Mutating a minibinder against a beech zinc-binding domain protein

The starting design is a 91-residue minibinder that rests its third and fourth helices against a largely helical surface. Its target is a reverse transcriptase zinc-binding domain-containing protein from Fagus sylvatica, possibly just one domain of it. All structures and outcomes here are computed with a structural model, so they are plausible but untested.

Target sequence: MEDRNHLFFKCSFSSRIWKYIMGLCLASSVPDNWDLLLEWGIKNLKGRSFRATLCKIAWWATVYHLWQQRNARLHAGEMKLEENIIKAIRRDVRAKMEAVKAPASILHQTLCNNWNILLCTF

Starting binder sequence: RRKPFSEYSPEEKREIIDAARRVVRRHSDLVSDEDRRAIDALARRAAKSDDDRDRLALFDRVIRVGYALSGDLDADELVADLLEIALDIRR

Predicted structure:
């Protein structure tokens, strides 16, 4: 696969970020290219639950930040870029999920722990 | 199933690009005037252009709007529609 997908989504860079972020959302299966990933989003980001909302925000933040970095294409070290992207995604998710309440559950607690979100229950 | 954007007829391309304008207009109470005007202008430019950069500029703005609205429960339908449009434009 020596094409644009390889250039945009070097198998290690974008894949590591997607797997890490979606793992924090407790998602087990994530596609490894843009077209399939966008289709995955349509199929899997539905509902109004705490997890569904968090997953939507995390998914969109990842798409946004990877797209912006692809556009900028800086000469800086890619390892720093990866860490900065992850920090930005986590910041965005925490900010949007701040003070969101949900019924007490192990799922809710796990997600709050994964994302350093203050636990707010009914 | 979706095909690469270059494989669509000129009429199909125009319809795909114009879908972004319709979605934003249909949900005008959720989209800022600035974003609505920007998407309208970018769609008009992309519809007249053979340059992939114009199409990708529209994609960029669609992604930014979807990102800004993500997690807003009242915007779920709009965000889903924007994702569909992004898929059509990006290919």
């Amino acid at each position: 696969m020596e094409d644009r997908n390889h250039l945009f989504f070097k198998c290690s860079f974008s894949s590591r970020i997607w797997k890490y972020i979606m793992g924090l959302c407790l998602a087990s299966s994530v596609p490894d290219n843009w077209d399939l990933l966008l289709e995955w989003g349509i199929k899997n980001l539905k509902g109004r639950s705490f997890r569904a909302t968090l997953c939507k925000i995390a998914w969109w933040a990842t798409v946004y930040h990877l797209w912006q970095q692809r556009n900028a294409r800086l000469h800086a070290g890619e390892m720093k870029l990866e860490e900065n992207i992850i920090k930005a995604i986590r910041r965005d998710v925490r900010a949007k999920m701040e003070a969101v309440k949900a019924p007490a559950s192990i799922l809710h607690q796990t997600l709050c722990n994964n994302w350093n979100i203050l636990l707010c229950t009914f | 199933r979706r095909k690469p954007f270059s494989e669509y007829s000129p009429e199909e391309k125009r319809e795909i690009i114009d879908a972004a304008r319709r979605v934003v207009r249909r949900h005008s109470d959720l989209v800022s005037d600035e974003d609505r005007r920007a998407i309208d202008a970018l769609a008009r430019r992309a519809a007249k252009s053979d340059d992939d950069r114009d199409r990708l500029a529209l994609f960029d703005r669609v992604i930014r709007v979807g990102y800004a609205l993500s997690g807003d429960l009242d915007a779920d339908e709009l965000v889903a529609d924007l994702l569909e449009i992004a898929l059509d434009i990006r290919r």

On binder helix 3, Phe59, Ile63 and Tyr67 cover an aromatic stretch of the target formed by Trp60, Tyr64 and Trp67. On helix 4, Val79, Leu83 and Leu87 meet a hydrophobic patch made of target Leu38, Ile42, Trp59 and Trp60. Around these contacts, binder Arg1, Asp76 and Arg91 form salt bridges with target Glu39, Lys56 and Asp35, respectively. Each mutant is built from and compared with the current lead, initially this design.

1. What does Arg1Lys/Leu83Trp/Leu87Arg do to the binder? Result: Predicted affinity falls, and the starting design is kept. Lys1 lacks the salt bridge to target Glu39. Trp83 reaches target Trp34, Leu38 and Val63 but leaves Ile42, while Arg87 sets a charged side chain against the target's nonpolar Leu38. Any of these changes could account for the loss.

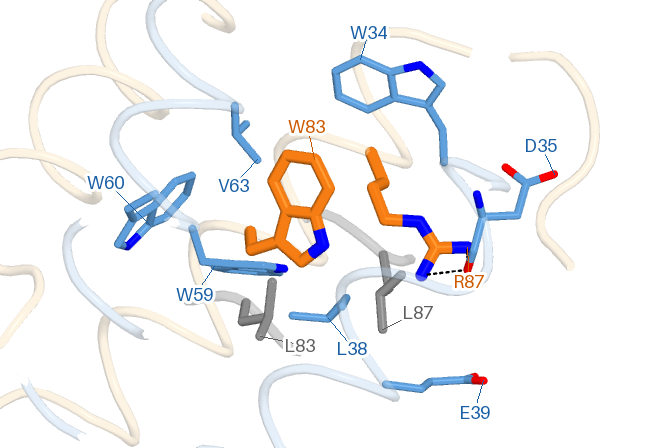
Leu83Trp/Leu87Arg near target Trp34, Leu38, Trp59 and Trp60, with old side chains in gray, new ones in orange and target residues in blue. Dashes in these pictures mark polar contacts in a single prediction; only those that persist from model to model count as bonds in the text.

2. How does Arg1Met/Tyr67Val/Gly71Asn fare? Result: Predicted affinity falls sharply, and the mutant cannot be placed reliably on the target. In the current lead, Tyr67 lies against target Trp60, Ala61 and Tyr64 and hydrogen-bonds to Asp92, while Gly71 grazes target Thr53 and Ile57. Valine may cover too little surface, or asparagine may suit the loop poorly, but there is no dependable structure to check.

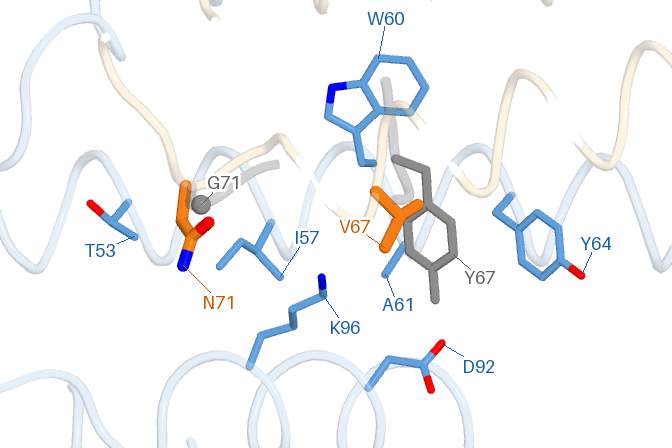
Tyr67Val/Gly71Asn with target Thr53, Ile57, Trp60, Tyr64 and Asp92.

3. What happens with Leu87Tyr/Arg91Asn? Result: Predicted affinity rises, making this the current lead. Where Leu87 touched only target Leu38, Tyr87 also reaches Trp34 and hydrogen-bonds to Asp35. Asn91 gives up the salt bridge to that same aspartate, and binder Ile63 loses contact with target Trp60. The gain plausibly comes from tyrosine's ring and hydroxyl matching a partly polar surface, though neither mutation is tested alone.

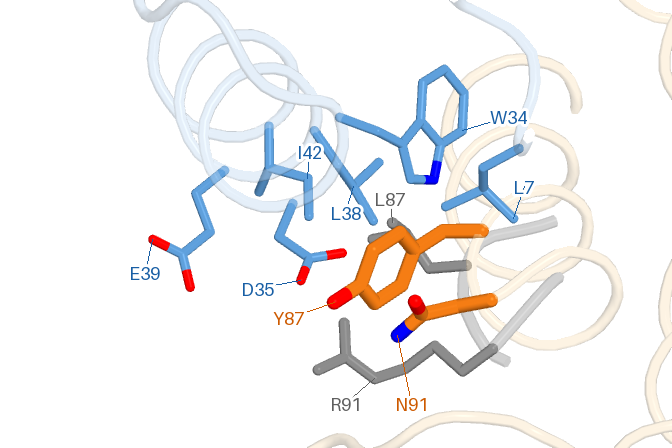
Leu87Tyr/Arg91Asn beside target Trp34, Asp35, Leu38 and Glu39.

4. What is the effect of Val79Leu? Result: This single mutation raises predicted affinity and is carried forward. Both side chains contact target Trp60, so leucine's extra reach probably gives a better fit against the same indole ring. Nearby, binder Ser70 gains contact with target Ile57, while binder Tyr67 loses its contact with Trp60.

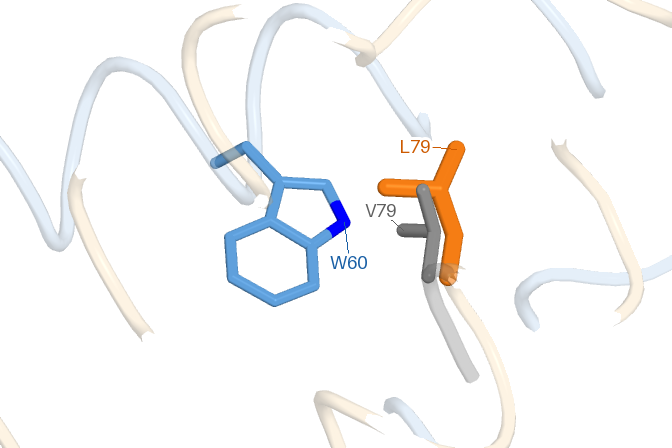
Val79Leu next to target Trp60.

5. How does Asp52Ala/Leu79Tyr/Arg90Lys compare? Result: There is a large fall in predicted affinity. Binder position 52 has no lasting target contact in either form. Tyr79 keeps target Trp60 and adds Lys56, but may be too bulky there. Lys90 trades arginine's hydrogen bond to the backbone of target Arg4 for one to Asn5, and sits near target Arg70, where the like charges may repel.

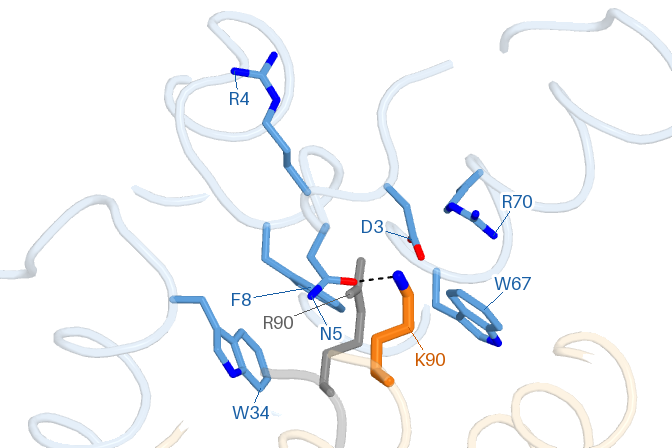
Arg90Lys among target Arg4, Asn5, Trp67 and Arg70.

6. What follows from Leu82Gln/Arg90Ala? Result: Predicted affinity falls steeply, and the binder shifts on the target. Gln82 loses leucine's contact with target Trp60, and Ala90 loses arginine's hold on target Arg4 and Asn5. The hydrogen bonds from binder Ser70 to target Lys96 also disappear. Removing two supports at once may be what unsettles the binder.

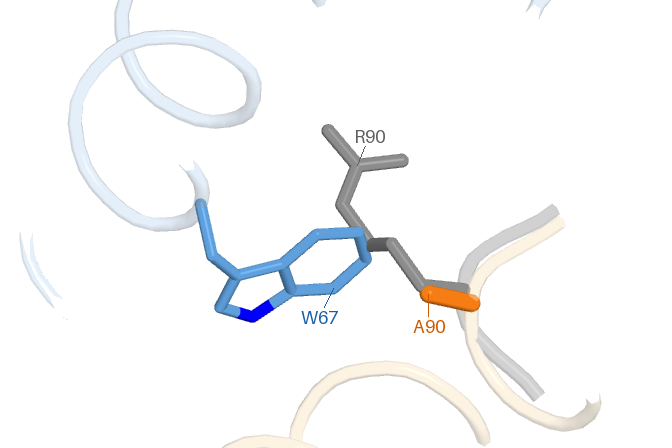
Arg90Ala near target Trp67, with the old binder superimposed on the new pose.

7. What does Asp72Asn do? Result: Predicted affinity holds steady, and the current lead stays. This binder loop position makes no persistent target contact with either side chain, which probably explains why removing its charge matters so little.

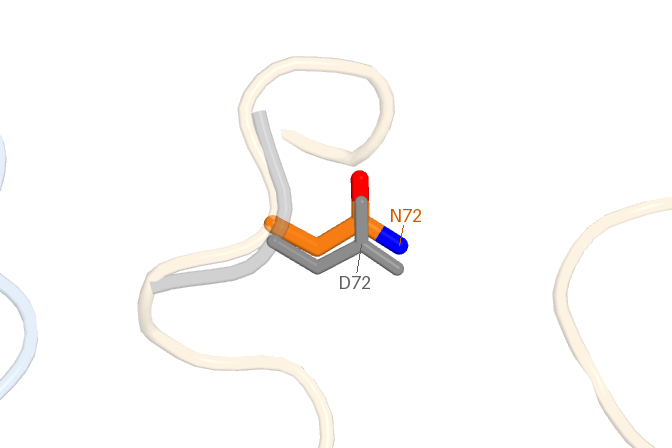
Asp72Asn, with no target residue close enough to draw.

8. How does the binder respond to Ile63Val? Result: Predicted affinity is about the same, so isoleucine is retained. The smaller side chain still meets target Val63 and Tyr64, suggesting that either branched hydrophobic residue serves on this part of helix 3. A new hydrogen bond from binder Asn91 to target Arg4 brings no evident net benefit.

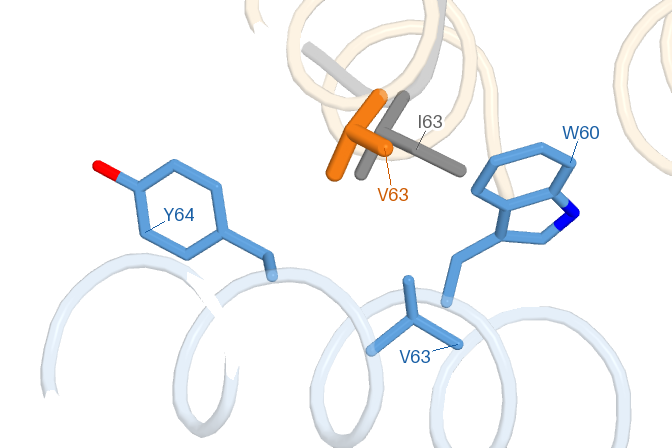
Binder Ile63Val with target Trp60, Val63 and Tyr64.

9. What comes of Asp52Glu/Leu83Ile/Ala86Leu? Result: Predicted affinity rises, and all three mutations enter the current lead. Ile83 keeps leucine's contacts with target Leu38, Ile42, Trp59 and Trp60 and adds Gly41. Leu86 reaches target Trp60, which alanine did not, while Glu52 only brushes target Arg4. Fuller hydrophobic packing along helix 4 is the likely cause, although the credit cannot be divided.

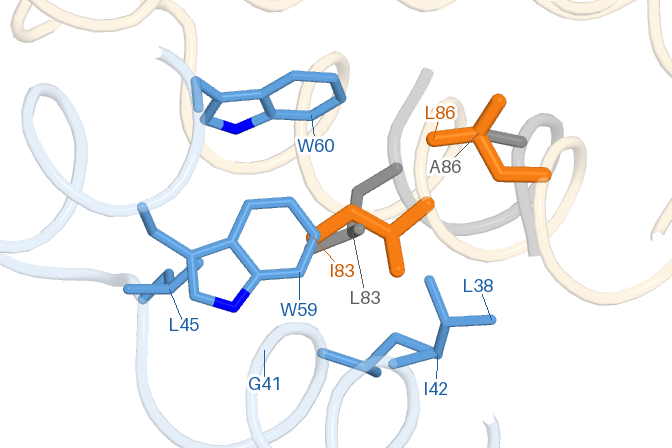
Leu83Ile/Ala86Leu against target Leu38, Gly41, Ile42, Trp59 and Trp60.

10. What about Leu56Trp/Ile83Leu/Arg90Glu? Result: The combination lowers predicted affinity. Binder position 56 moves from target Arg4 to Trp67, and restoring leucine at 83 loses target Gly41 and Ile42. Arg90, which in the current lead forms a salt bridge with target Asp35, becomes a glutamate lying against target Arg4 and Phe8. The thinner packing and the missing bridge may both contribute.

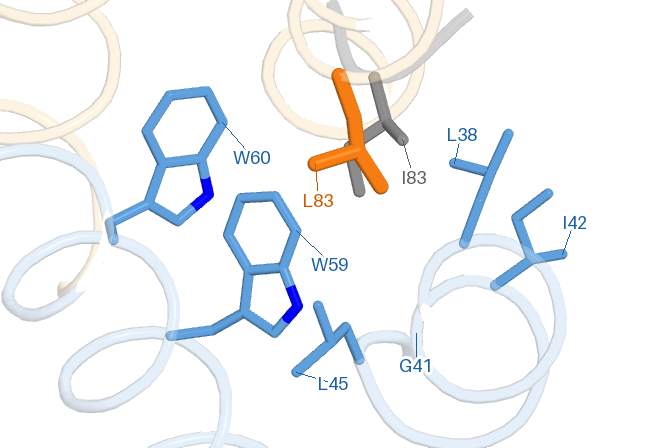
Ile83Leu with target Leu38, Gly41, Ile42, Trp59 and Trp60.

11. How does Ser70Leu/Glu84Leu turn out? Result: Predicted affinity falls a long way. Leu70 still touches target Ile57 and Trp60, but a backbone hydrogen bond replaces serine's side-chain bond to target Lys96. Binder Tyr67 also loses its links to Trp60 and Lys96, hinting that the larger neighbor disturbs helix 3. Leu84 meets target Ile42 as glutamate did, yet may share the blame.

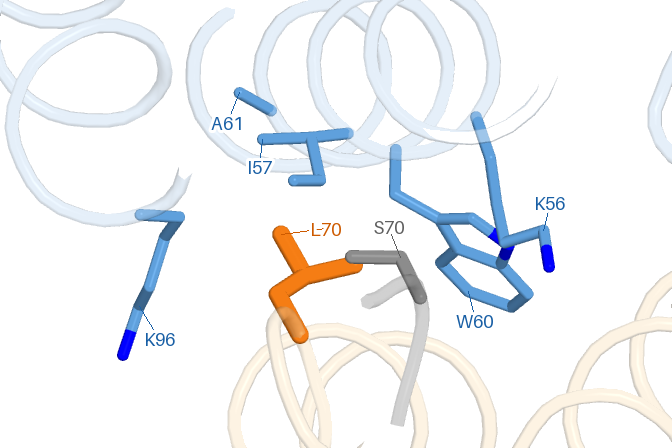
Ser70Leu near target Ile57, Trp60 and Lys96.

12. Where does Leu56Ile/Phe59Val/Tyr67Glu leave the design? Result: Predicted affinity is essentially unchanged, and the mutant is not adopted. Ile56 and Val59 both contact target Trp67 and no longer reach Arg4. Glu67 loses tyrosine's hydrogen bond to target Asp92 and brings a like charge near it, but stays against Trp60 and Tyr64 and forms a salt bridge with target Lys96. These gains and losses may cancel.

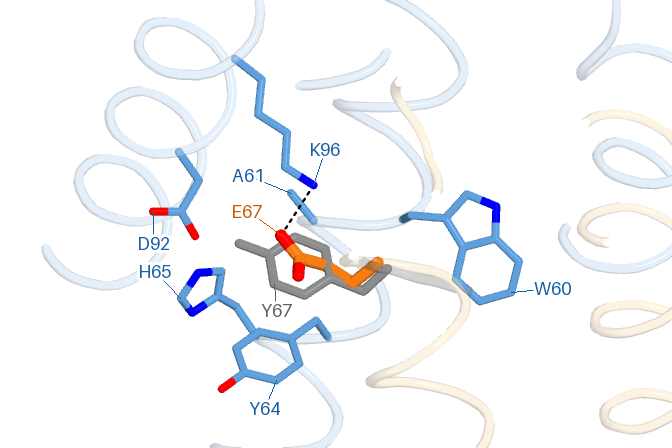
Tyr67Glu among target Trp60, Tyr64, Asp92 and Lys96.

13. What is the outcome of Arg1Ser/Ile89Leu? Result: Predicted affinity hardly moves, leaving the current lead in place. Binder Arg1 has by now lost its starting salt bridge, and neither position engages the target consistently before or after mutation. Binder Leu56 slips away from target Arg4 at no apparent cost.

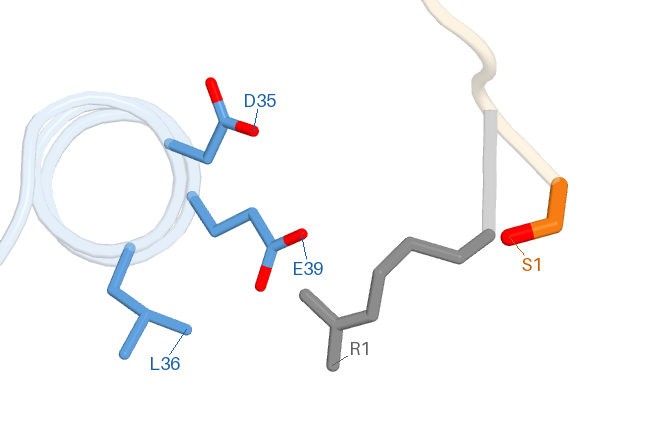
Arg1Ser with target Asp35, Leu36 and Glu39.

14. How does Ala80Gly perform? Result: Predicted affinity stays level, and alanine is kept. Its methyl group only skims target Ile42, and glycine makes no stable contact, so this helix 4 side chain seems to add little. Contacts from binder Leu56 to target Arg4 and from binder Tyr67 to target Trp60 also lapse.

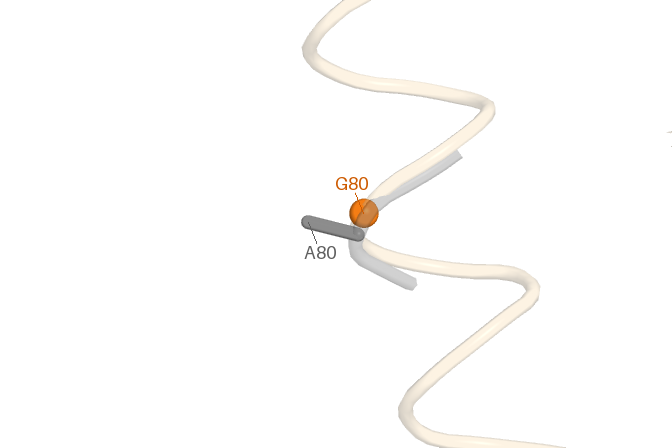
Ala80Gly, with no target residue within drawing distance.

15. What happens with Tyr67Met/Gly71Leu? Result: A steep fall in predicted affinity follows. Met67 keeps target Trp60 and Tyr64 but loses Ala61 and the hydrogen bond to Asp92, with no salt bridge to compensate as in mutant 12. Leu71 now rests on target Ile57, but may strain a loop suited to glycine. As in mutant 2, positions 67 and 71 change together, so their effects cannot be separated.

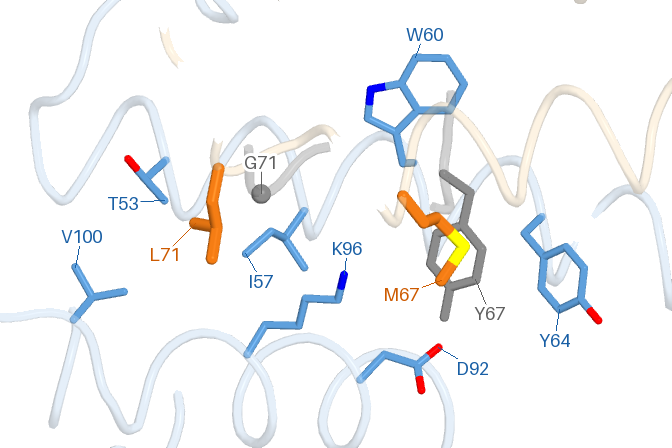
Tyr67Met/Gly71Leu beside target Ile57, Trp60, Tyr64, Asp92 and Lys96.

16. What does Asp60Leu/Arg90Ile do? Result: Predicted affinity falls. Binder Leu60 touches target Trp67 and Asn71 but cannot make aspartate's hydrogen bond to the tryptophan. Ile90 meets target Trp34 and Trp67 and bonds through its backbone to Arg4, but forfeits the salt bridge to target Asp35. The added nonpolar contact apparently does not repay the lost polar interactions.

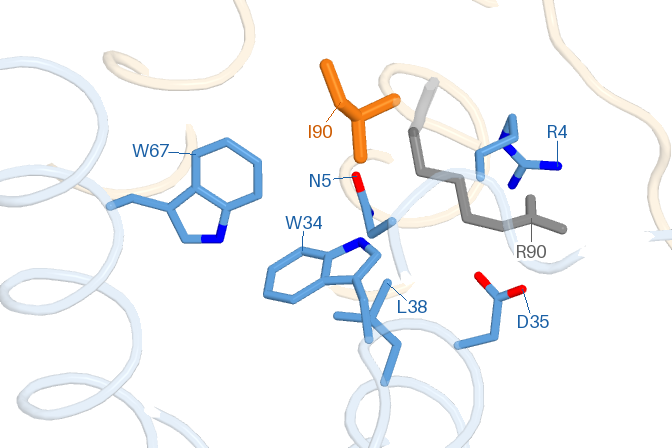
Arg90Ile among target Arg4, Trp34, Asp35 and Trp67.

17. How does Arg1Glu/Phe59Met compare? Result: There is no appreciable change in predicted affinity, and the current lead stands. Binder position 1 stays out of the interface despite its reversed charge. Met59 keeps target Trp67 and exchanges Arg4 for Trp34, suggesting that a flexible hydrophobic chain can stand in for the ring.

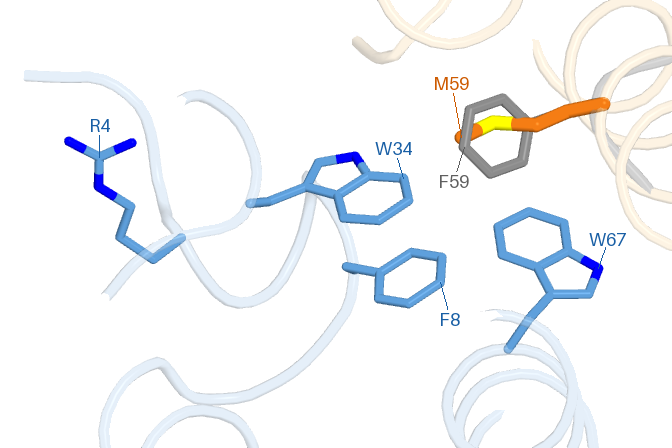
Phe59Met with target Arg4, Phe8, Trp34 and Trp67.

The best design overall is mutant 9, which carries Asp52Glu/Val79Leu/Leu83Ile/Ala86Leu/Leu87Tyr/Arg91Asn relative to the start. Its predicted affinity is far higher than the starting design's, and its interface is modelled with confidence.

Final binder sequence: RRKPFSEYSPEEKREIIDAARRVVRRHSDLVSDEDRRAIDALARRAAKSDDERDRLALFDRVIRVGYALSGDLDADELLADLIEILYDIRN

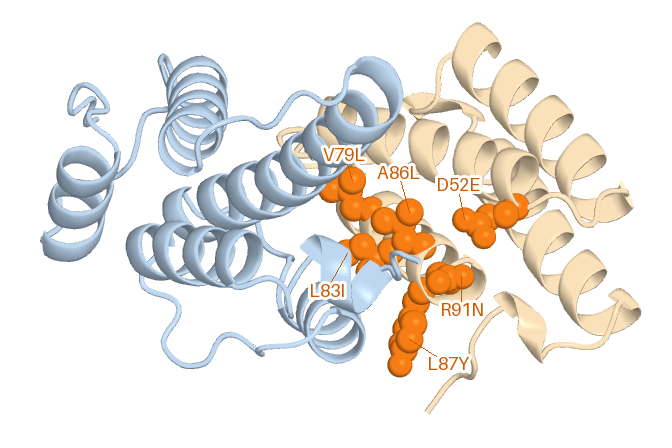
The whole final complex, with the target in pale blue, the binder in pale orange and side chains that differ from the start as orange spheres.

The predictions favor a binder that surrounds target Trp60 and the adjoining patch with aliphatic side chains from helix 4: leucine at 79, 82 and 86, and isoleucine at 83. Of these, only Leu79 shows its benefit in isolation. At the patch's acidic edge, they favor binder Tyr87, which in the final design hydrogen-bonds to target Glu39, and binder Arg90, which pairs with target Asp35.

On helix 3, the predictions favor hydrophobic residues at 59 and 63, facing target Trp67 and Tyr64, with some freedom in size. Position 67 appears to need both packing and a polar link to target Asp92 or Lys96. Binder Asp60 and Ser70 supply hydrogen bonds to target Trp67 and Lys96, while binder Asp74 and Asp76 pair with target Arg48 and Lys56, though these last two aspartates are never varied. Binder positions 1, 72, 80 and 89 look tolerant in the improved designs.

The changes to avoid are large aromatics at binder positions 79 and 83, polar or charged substitutes such as Gln82 and Arg87, leucine at 60, 70 or 84, and replacement of Gly71 or Arg90. Each accompanies a fall in predicted affinity, but always alongside other mutations, so these cautions remain inferences.